The surface that this nanobody covers on large ribosomal subunit protein uL18 is built mainly from β-strands, bordered by loops and parts of helices. CDR3 of the binder runs along one strand and pairs with its backbone, while CDR1 meets an aromatic patch and CDR2 sits nearby.

The target sequence is MKTSERQRLRERRKQRVKNHVQRNKEKLRLTVFKTAKHIYAQIINDLEGKTLVAESTLSPGFKQQLQNGGNVKAAQLVGHLLAEKAVQQGIKEVYYDRNGFVYTGRMKALADAVREKGIKF

The starting nanobody, numbered sequentially rather than by an antibody scheme, is EVQLVESGGGLVQPGRSLTLSCAASGFPVRFMNMGWYRQAPGKQRELVAAINIGGTTYADSVKGRFTISRDNAKNSIYLQMNSLRPEDTALYYCAIYAGGGVNIDNPSSADYWGQGTQVTVSS

Modelled complex:
Amino acid sequence: MKTSERQRLRERRKQRVKNHVQRNKEKLRLTVFKTAKHIYAQIINDLEGKTLVAESTLSPGFKQQLQNGGNVKAAQLVGHLLAEKAVQQGIKEVYYDRNGFVYTGRMKALADAVREKGIKF
Amino acid sequence: EVQLVESGGGLVQPGRSLTLSCAASGFPVRFMNMGWYRQAPGKQRELVAAINIGGTTYADSVKGRFTISRDNAKNSIYLQMNSLRPEDTALYYCAIYAGGGVNIDNPSSADYWGQGTQVTVSS
Repeated sequence: MKTSERQRLRERRKQRVKNHVQRNKEKLRLTVFKTAKHIYAQIINDLEGKTLVAESTLSPGFKQQLQNGGNVKAAQLVGHLLAEKAVQQGIKEVYYDRNGFVYTGRMKALADAVREKGIKF
Repeated sequence: EVQLVESGGGLVQPGRSLTLSCAASGFPVRFMNMGWYRQAPGKQRELVAAINIGGTTYADSVKGRFTISRDNAKNSIYLQMNSLRPEDTALYYCAIYAGGGVNIDNPSSADYWGQGTQVTVSS
């Protein structure tokens, strides 16, 4: 991939994120951030500015099961725990806001875990 | 480990302003759903303001007077309280939601709390 193609792809991703947020304000948003040691996920109602479900490697429920928050196994658990509470609240669909992270590794593992519980995106 | 330390409370006259601070450690505030709550004597703890990645929410009783904000460099959130009234008198708490269902109108869903800072609005 040449340098100009990399620039074009980056601009396309940036524009897609902007358009996605504008068009999807009426939908629930699964937003995920990660650091080297932790992963944080929320389902947000952007119209009201309210978080409906939150899960992270800092939560007491996570810590009861795993100690290491920085790997794929931790991302899977965060995804499962988040989705369990989301299903209990009747959440069926979200859109995935990766916050610029690439859809691999922990980001993909969390997404797959959420889908396994029946949430579409 | 997760810690929240509130400061900035005090005794002020009606109509005056205060700024509350919540210094966080053990996590970056920019990624978390956090809020300010207050509890007056004999009353239940109630939402004042919440902040997440996507925006802010305010209780109706404080809209237009209070502003929640975040400073990622200081790893802190703030509550700017203007036009204070006697009914704002309460112990003010900072809280985070780290896991589970989040109902910001029901404080029992928050996972970690600070010790609180007292705000007293009296003539």

Every structure and outcome here comes from computation, with no affinity measured. Each round mutates the template, the best design so far.

Round 1 makes A98L in CDR3, where the alanine hydrogen-bonds through its backbone to target S56 and rests against L58 and S59. Predicted binding is essentially unchanged, and the template stays. Leucine keeps the hydrogen bonds but exchanges target L58 and S59 for Y40, apparently an even trade.

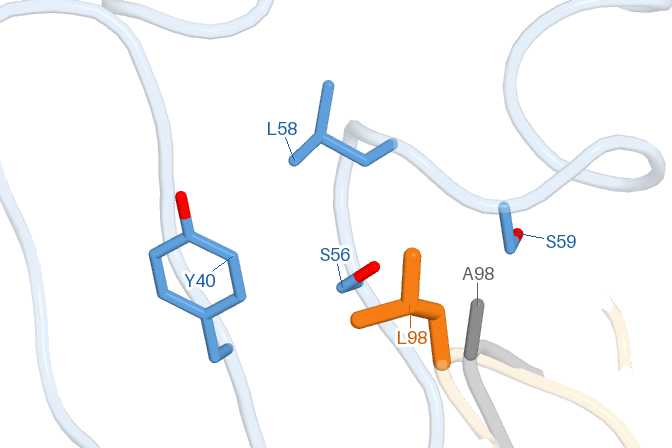
A98L beside target Y40, S56, L58 and S59, with the old side chain gray, the new one orange and target residues blue. Only one of the repeated predictions is pictured each time, with dashes for its possible hydrogen bonds; the text goes by what most predictions agree on, which may be fewer bonds.

In round 2, G99I replaces a CDR3 glycine that only grazes target A54, E55 and S59. The variant is predicted to bind worse. Isoleucine reaches target L58, but binder A98 loses its backbone pairing with target S56, suggesting that bulk here pulls the loop out of alignment.

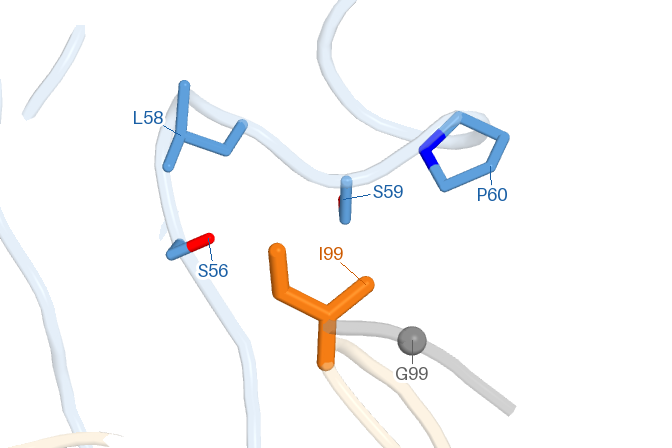
G99I near target S56, L58 and S59, with the old binder laid onto the new pose.

Round 3 introduces R30V/G54I. The CDR1 arginine brushes target F33, and the CDR2 glycine has marginal contact with target R29, I44 and D46. The modelled interface improves, and both mutations enter the template. V30 finds no lasting contact, whereas I54 settles against target I44 and G49, and binder I53 also meets I44. This hydrophobic cluster is a plausible cause, although neither mutation is tested alone.

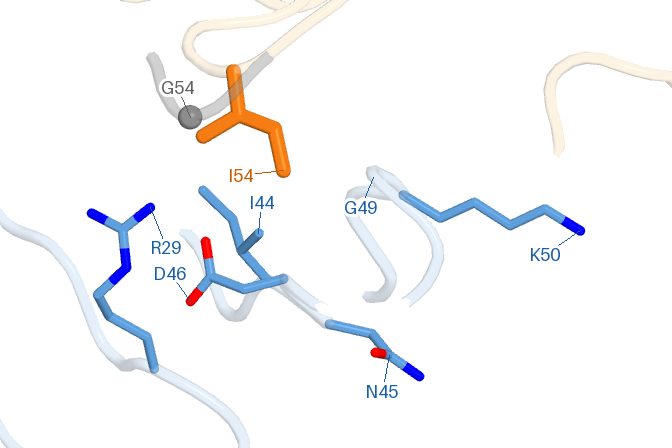
G54I among target R29, I44, D46 and G49.

Round 4 applies A98S/V102G to CDR3. A98 lies by target S56, L58 and S59, while V102 covers target T51 through A54 and pairs with the L52 backbone. By the model, this design is far less likely to bind. Serine retains the bonds to S56, but G102 hardly reaches the target, and binder G100 loses its pairing with target A54. The missing valine may loosen the loop, though serine could share the blame.

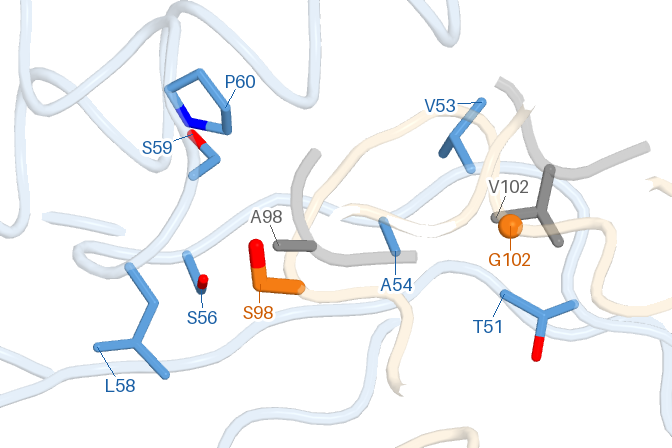
A98S/V102G along target T51, A54, S56 and L58.

Y112W, in round 5, alters a CDR3 tyrosine that hydrogen-bonds to the backbone of target L58. The mutation is predicted to diminish binding. Tryptophan merely skims target P60, and binder A98 loses contact with L58. The larger ring probably cannot make up for the tyrosine hydroxyl.

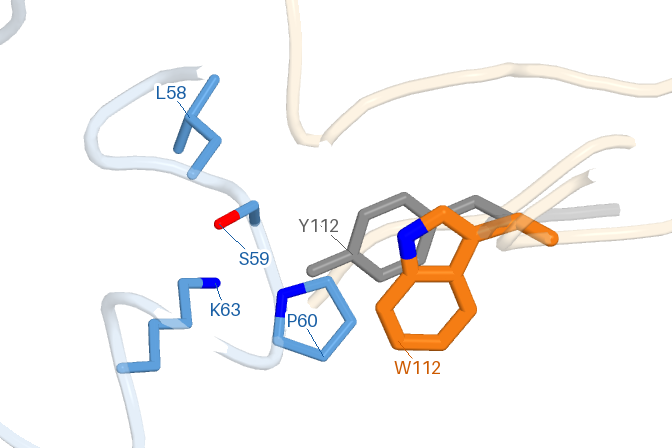
Y112W near target L58, P60 and K63.

Round 6 tries I54V, shortening the CDR2 side chain that lies against target I44 and G49. Predicted binding holds level, so the template keeps isoleucine. Valine reaches the same residues, which suggests that the extra carbon matters little.

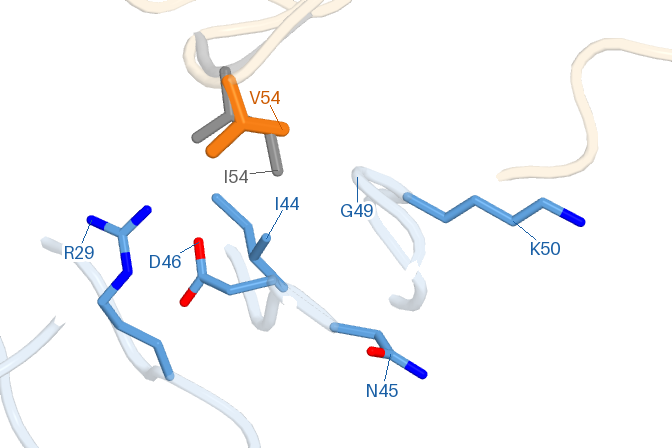
I54V beside target I44, D46 and G49.

Round 7 makes G101Y at a CDR3 glycine in faint contact with target L52, V53, K85 and Q89. The design is predicted to bind better and becomes the template. Tyrosine lies against target V53, K85 and Q89 and hydrogen-bonds to Q88. It seems to fill the space between strand and helix, offering a ring to nonpolar surfaces and a hydroxyl to the glutamine amide.

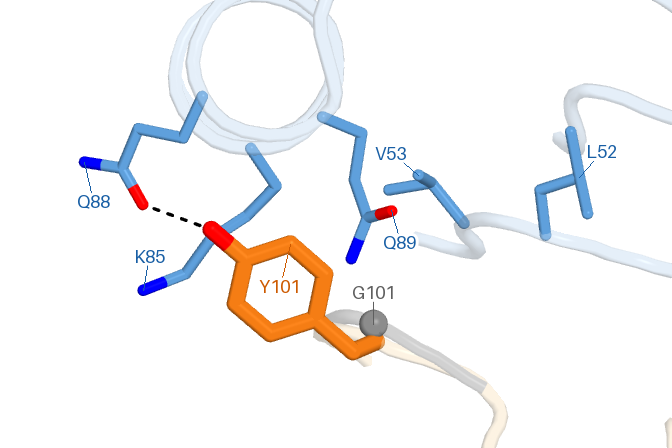
G101Y with target V53, K85, Q88 and Q89.

In round 8, A98I/V102W enlarges the alanine by target S56, L58 and S59 and the valine over target T51, L52 and V53. The modelled interface deteriorates sharply. I98 pairs with the backbone of target E55 instead of S56, and W102 keeps its backbone bond but rests only on target T51. Either the shifted pairing or a poorly seated indole could be responsible.

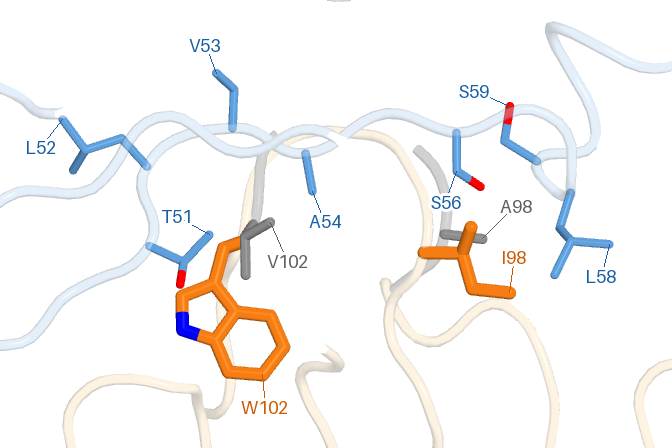
A98I/V102W along target T51, L52, V53, S56 and L58.

Round 9 combines G99K/Y101S, changing the glycine near target A54, E55 and S59 and the tyrosine that meets target V53, K85, Q88 and Q89. Predicted binding is much worse. The binder can no longer be placed reliably, so no new contacts can be read. Loss of the ring and crowding at position 99 are both possible causes.

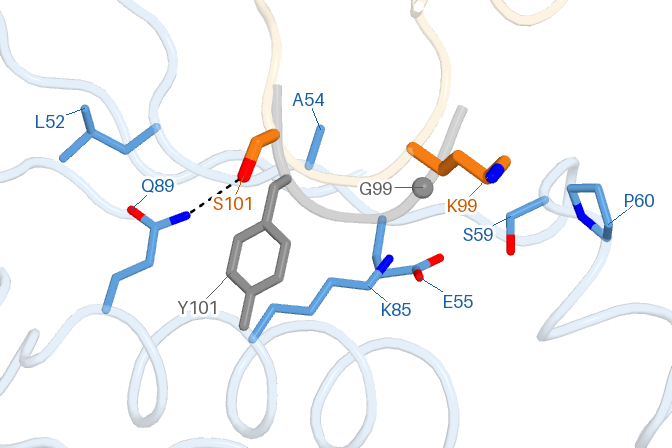
G99K/Y101S with target E55, S59, K85 and Q89.

G100Y follows in round 10, at a CDR3 glycine whose backbone pairs with target A54. It is predicted to diminish binding greatly. Tyrosine preserves that bond and reaches target K85, but binder V102 loses its pairing with target L52 and its contact with V53. Accommodating the ring appears to displace the adjoining stretch of loop.

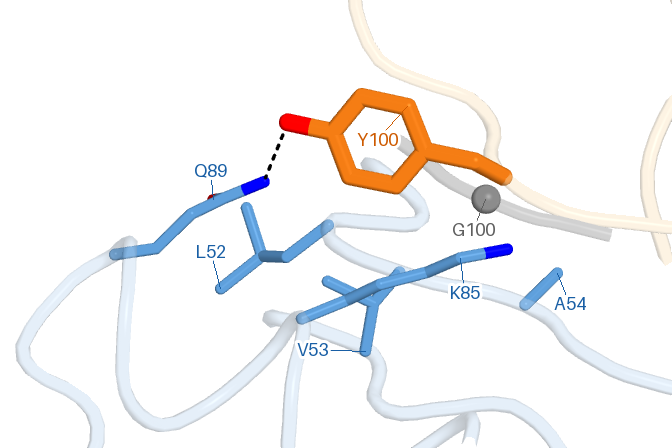
G100Y near target L52, V53, A54 and K85.

Round 11 tests V102Y on the valine covering target T51, L52 and V53. The model makes this variant less likely to bind. Like tryptophan earlier, tyrosine retains the backbone bond to L52 but leans only on T51, and binder N52 loses its hydrogen bond to target G49. A compact branched side chain seems to fit this strand more closely than a ring.

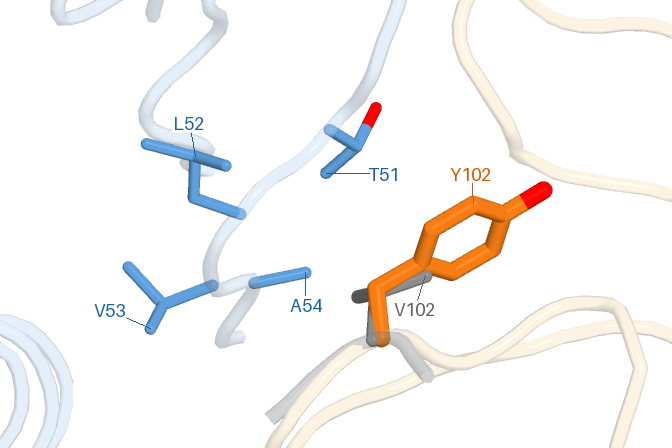
V102Y beside target T51, L52, V53 and A54.

Round 12 turns to CDR1 with N33F, where the asparagine hydrogen-bonds to target Q42 and T51. The modelled interface deteriorates. Phenylalanine scarcely meets either residue, and its inability to replace the amide's hydrogen bonds is the likely cost.

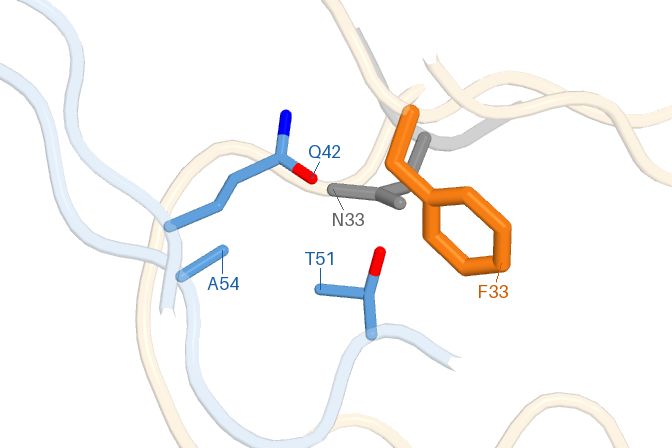
N33F with target Q42, T51 and A54.

In round 13, P28I/A98R replaces a CDR1 proline at the fringe of target Y40 and the alanine by target S56, L58 and S59. The pair is predicted to bind far worse. No dependable arrangement of the complex emerges. A charge may be awkward at position 98, or proline may help shape CDR1, but the effects cannot be separated.

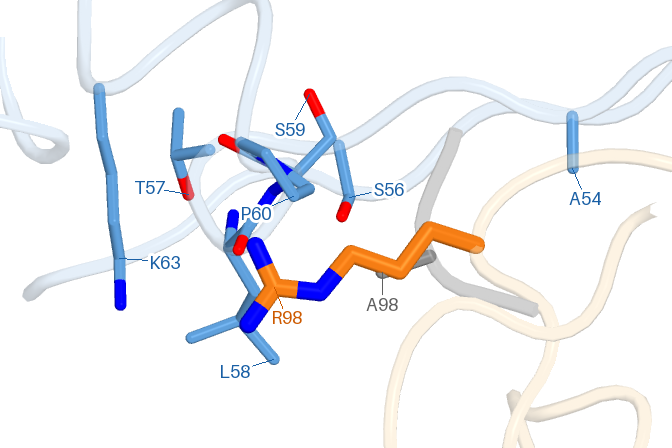
A98R near target S56, L58 and S59, with the variant laid onto the earlier design's pose.

Round 14 makes A98M, again at the alanine bonded to target S56 and touching L58 and S59. The mutation is predicted to boost binding and joins the template. Methionine preserves all these contacts. In CDR1, F27 moves from target L58 to Y40, and P28 and V30 gain contact with target F33. The flexible, unbranched chain may fit where leucine gives up contacts, although the benefit could also arise through CDR1.

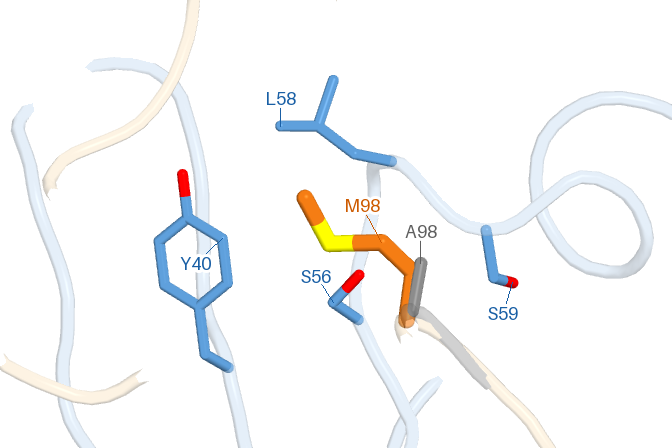
A98M among target Y40, S56, L58 and S59.

Round 15 introduces G99Y/Y101F, at the glycine near target A54, E55 and S59 and the tyrosine bonded to target Q88. Binding becomes much less likely, by the model. Y99 meets target E55, S59 and P60, while F101 keeps the ring contacts without the hydrogen bond. Binder V2, F27 and N52 also lose interactions. The absent hydroxyl, bulk at position 99, or both may account for the decline.

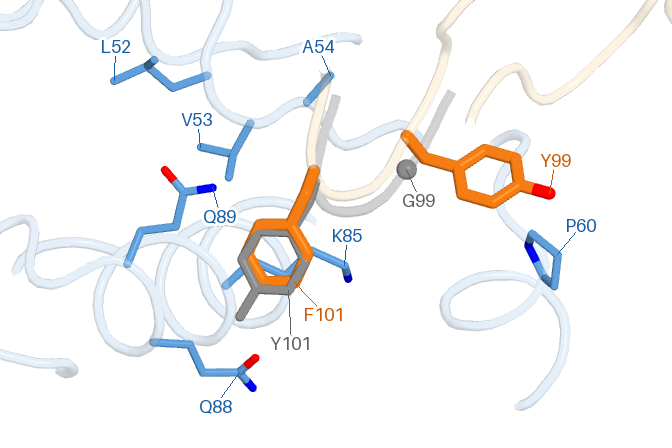
G99Y/Y101F with target V53, P60, K85, Q88 and Q89.

In round 16, I53G removes a CDR2 side chain that rests on target I44. The variant is predicted to bind worse. Glycine makes no persistent contact, and binder I54 shifts from target G49 toward R29. I53 probably both covers I44 and helps position its neighbor.

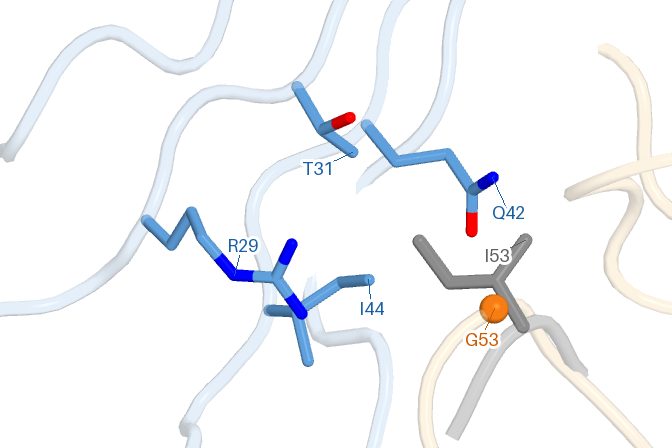
I53G near target R29, T31, Q42 and I44.

The best design overall is the template from round 14, carrying R30V/G54I/A98M/G101Y. It is predicted to bind far better than the starting nanobody, and its interface is modelled with confidence.

Its sequence is EVQLVESGGGLVQPGRSLTLSCAASGFPVVFMNMGWYRQAPGKQRELVAAINIIGTTYADSVKGRFTISRDNAKNSIYLQMNSLRPEDTALYYCAIYMGGYVNIDNPSSADYWGQGTQVTVSS

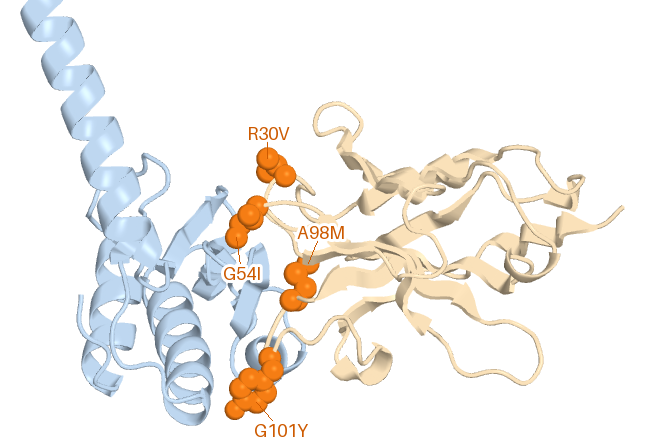
The whole final complex, with the target pale blue, the binder pale orange and side chains that differ from the start as orange spheres.

Against this target, the predictions favor a CDR3 whose backbone pairs with the exposed strand, joining binder positions 98, 100 and 102 to target S56, A54 and L52. Among the residues tried, they prefer methionine at 98, glycine at 99 and 100, and compact valine at 102. Tyrosine suits binder position 101, where it spans target V53 and the helix bearing K85, Q88 and Q89, and position 112, where it hydrogen-bonds to target L58 and K63.

Outside CDR3, the predictions favor aliphatic side chains over target I44, with isoleucine at binder position 53 and isoleucine or valine at 54. Binder N33 and N52 supply hydrogen bonds around target Q42, G49 and T51, while nonpolar CDR1 residues, including F27, P28 and F31, cover target F33 and Y40. The changes to avoid are bulk at binder positions 99 and 100, aromatic rings at 33 and 102, tryptophan at 112 and loss of the side chain at 53. In these models, a new side-chain contact does not make up for broken backbone pairing.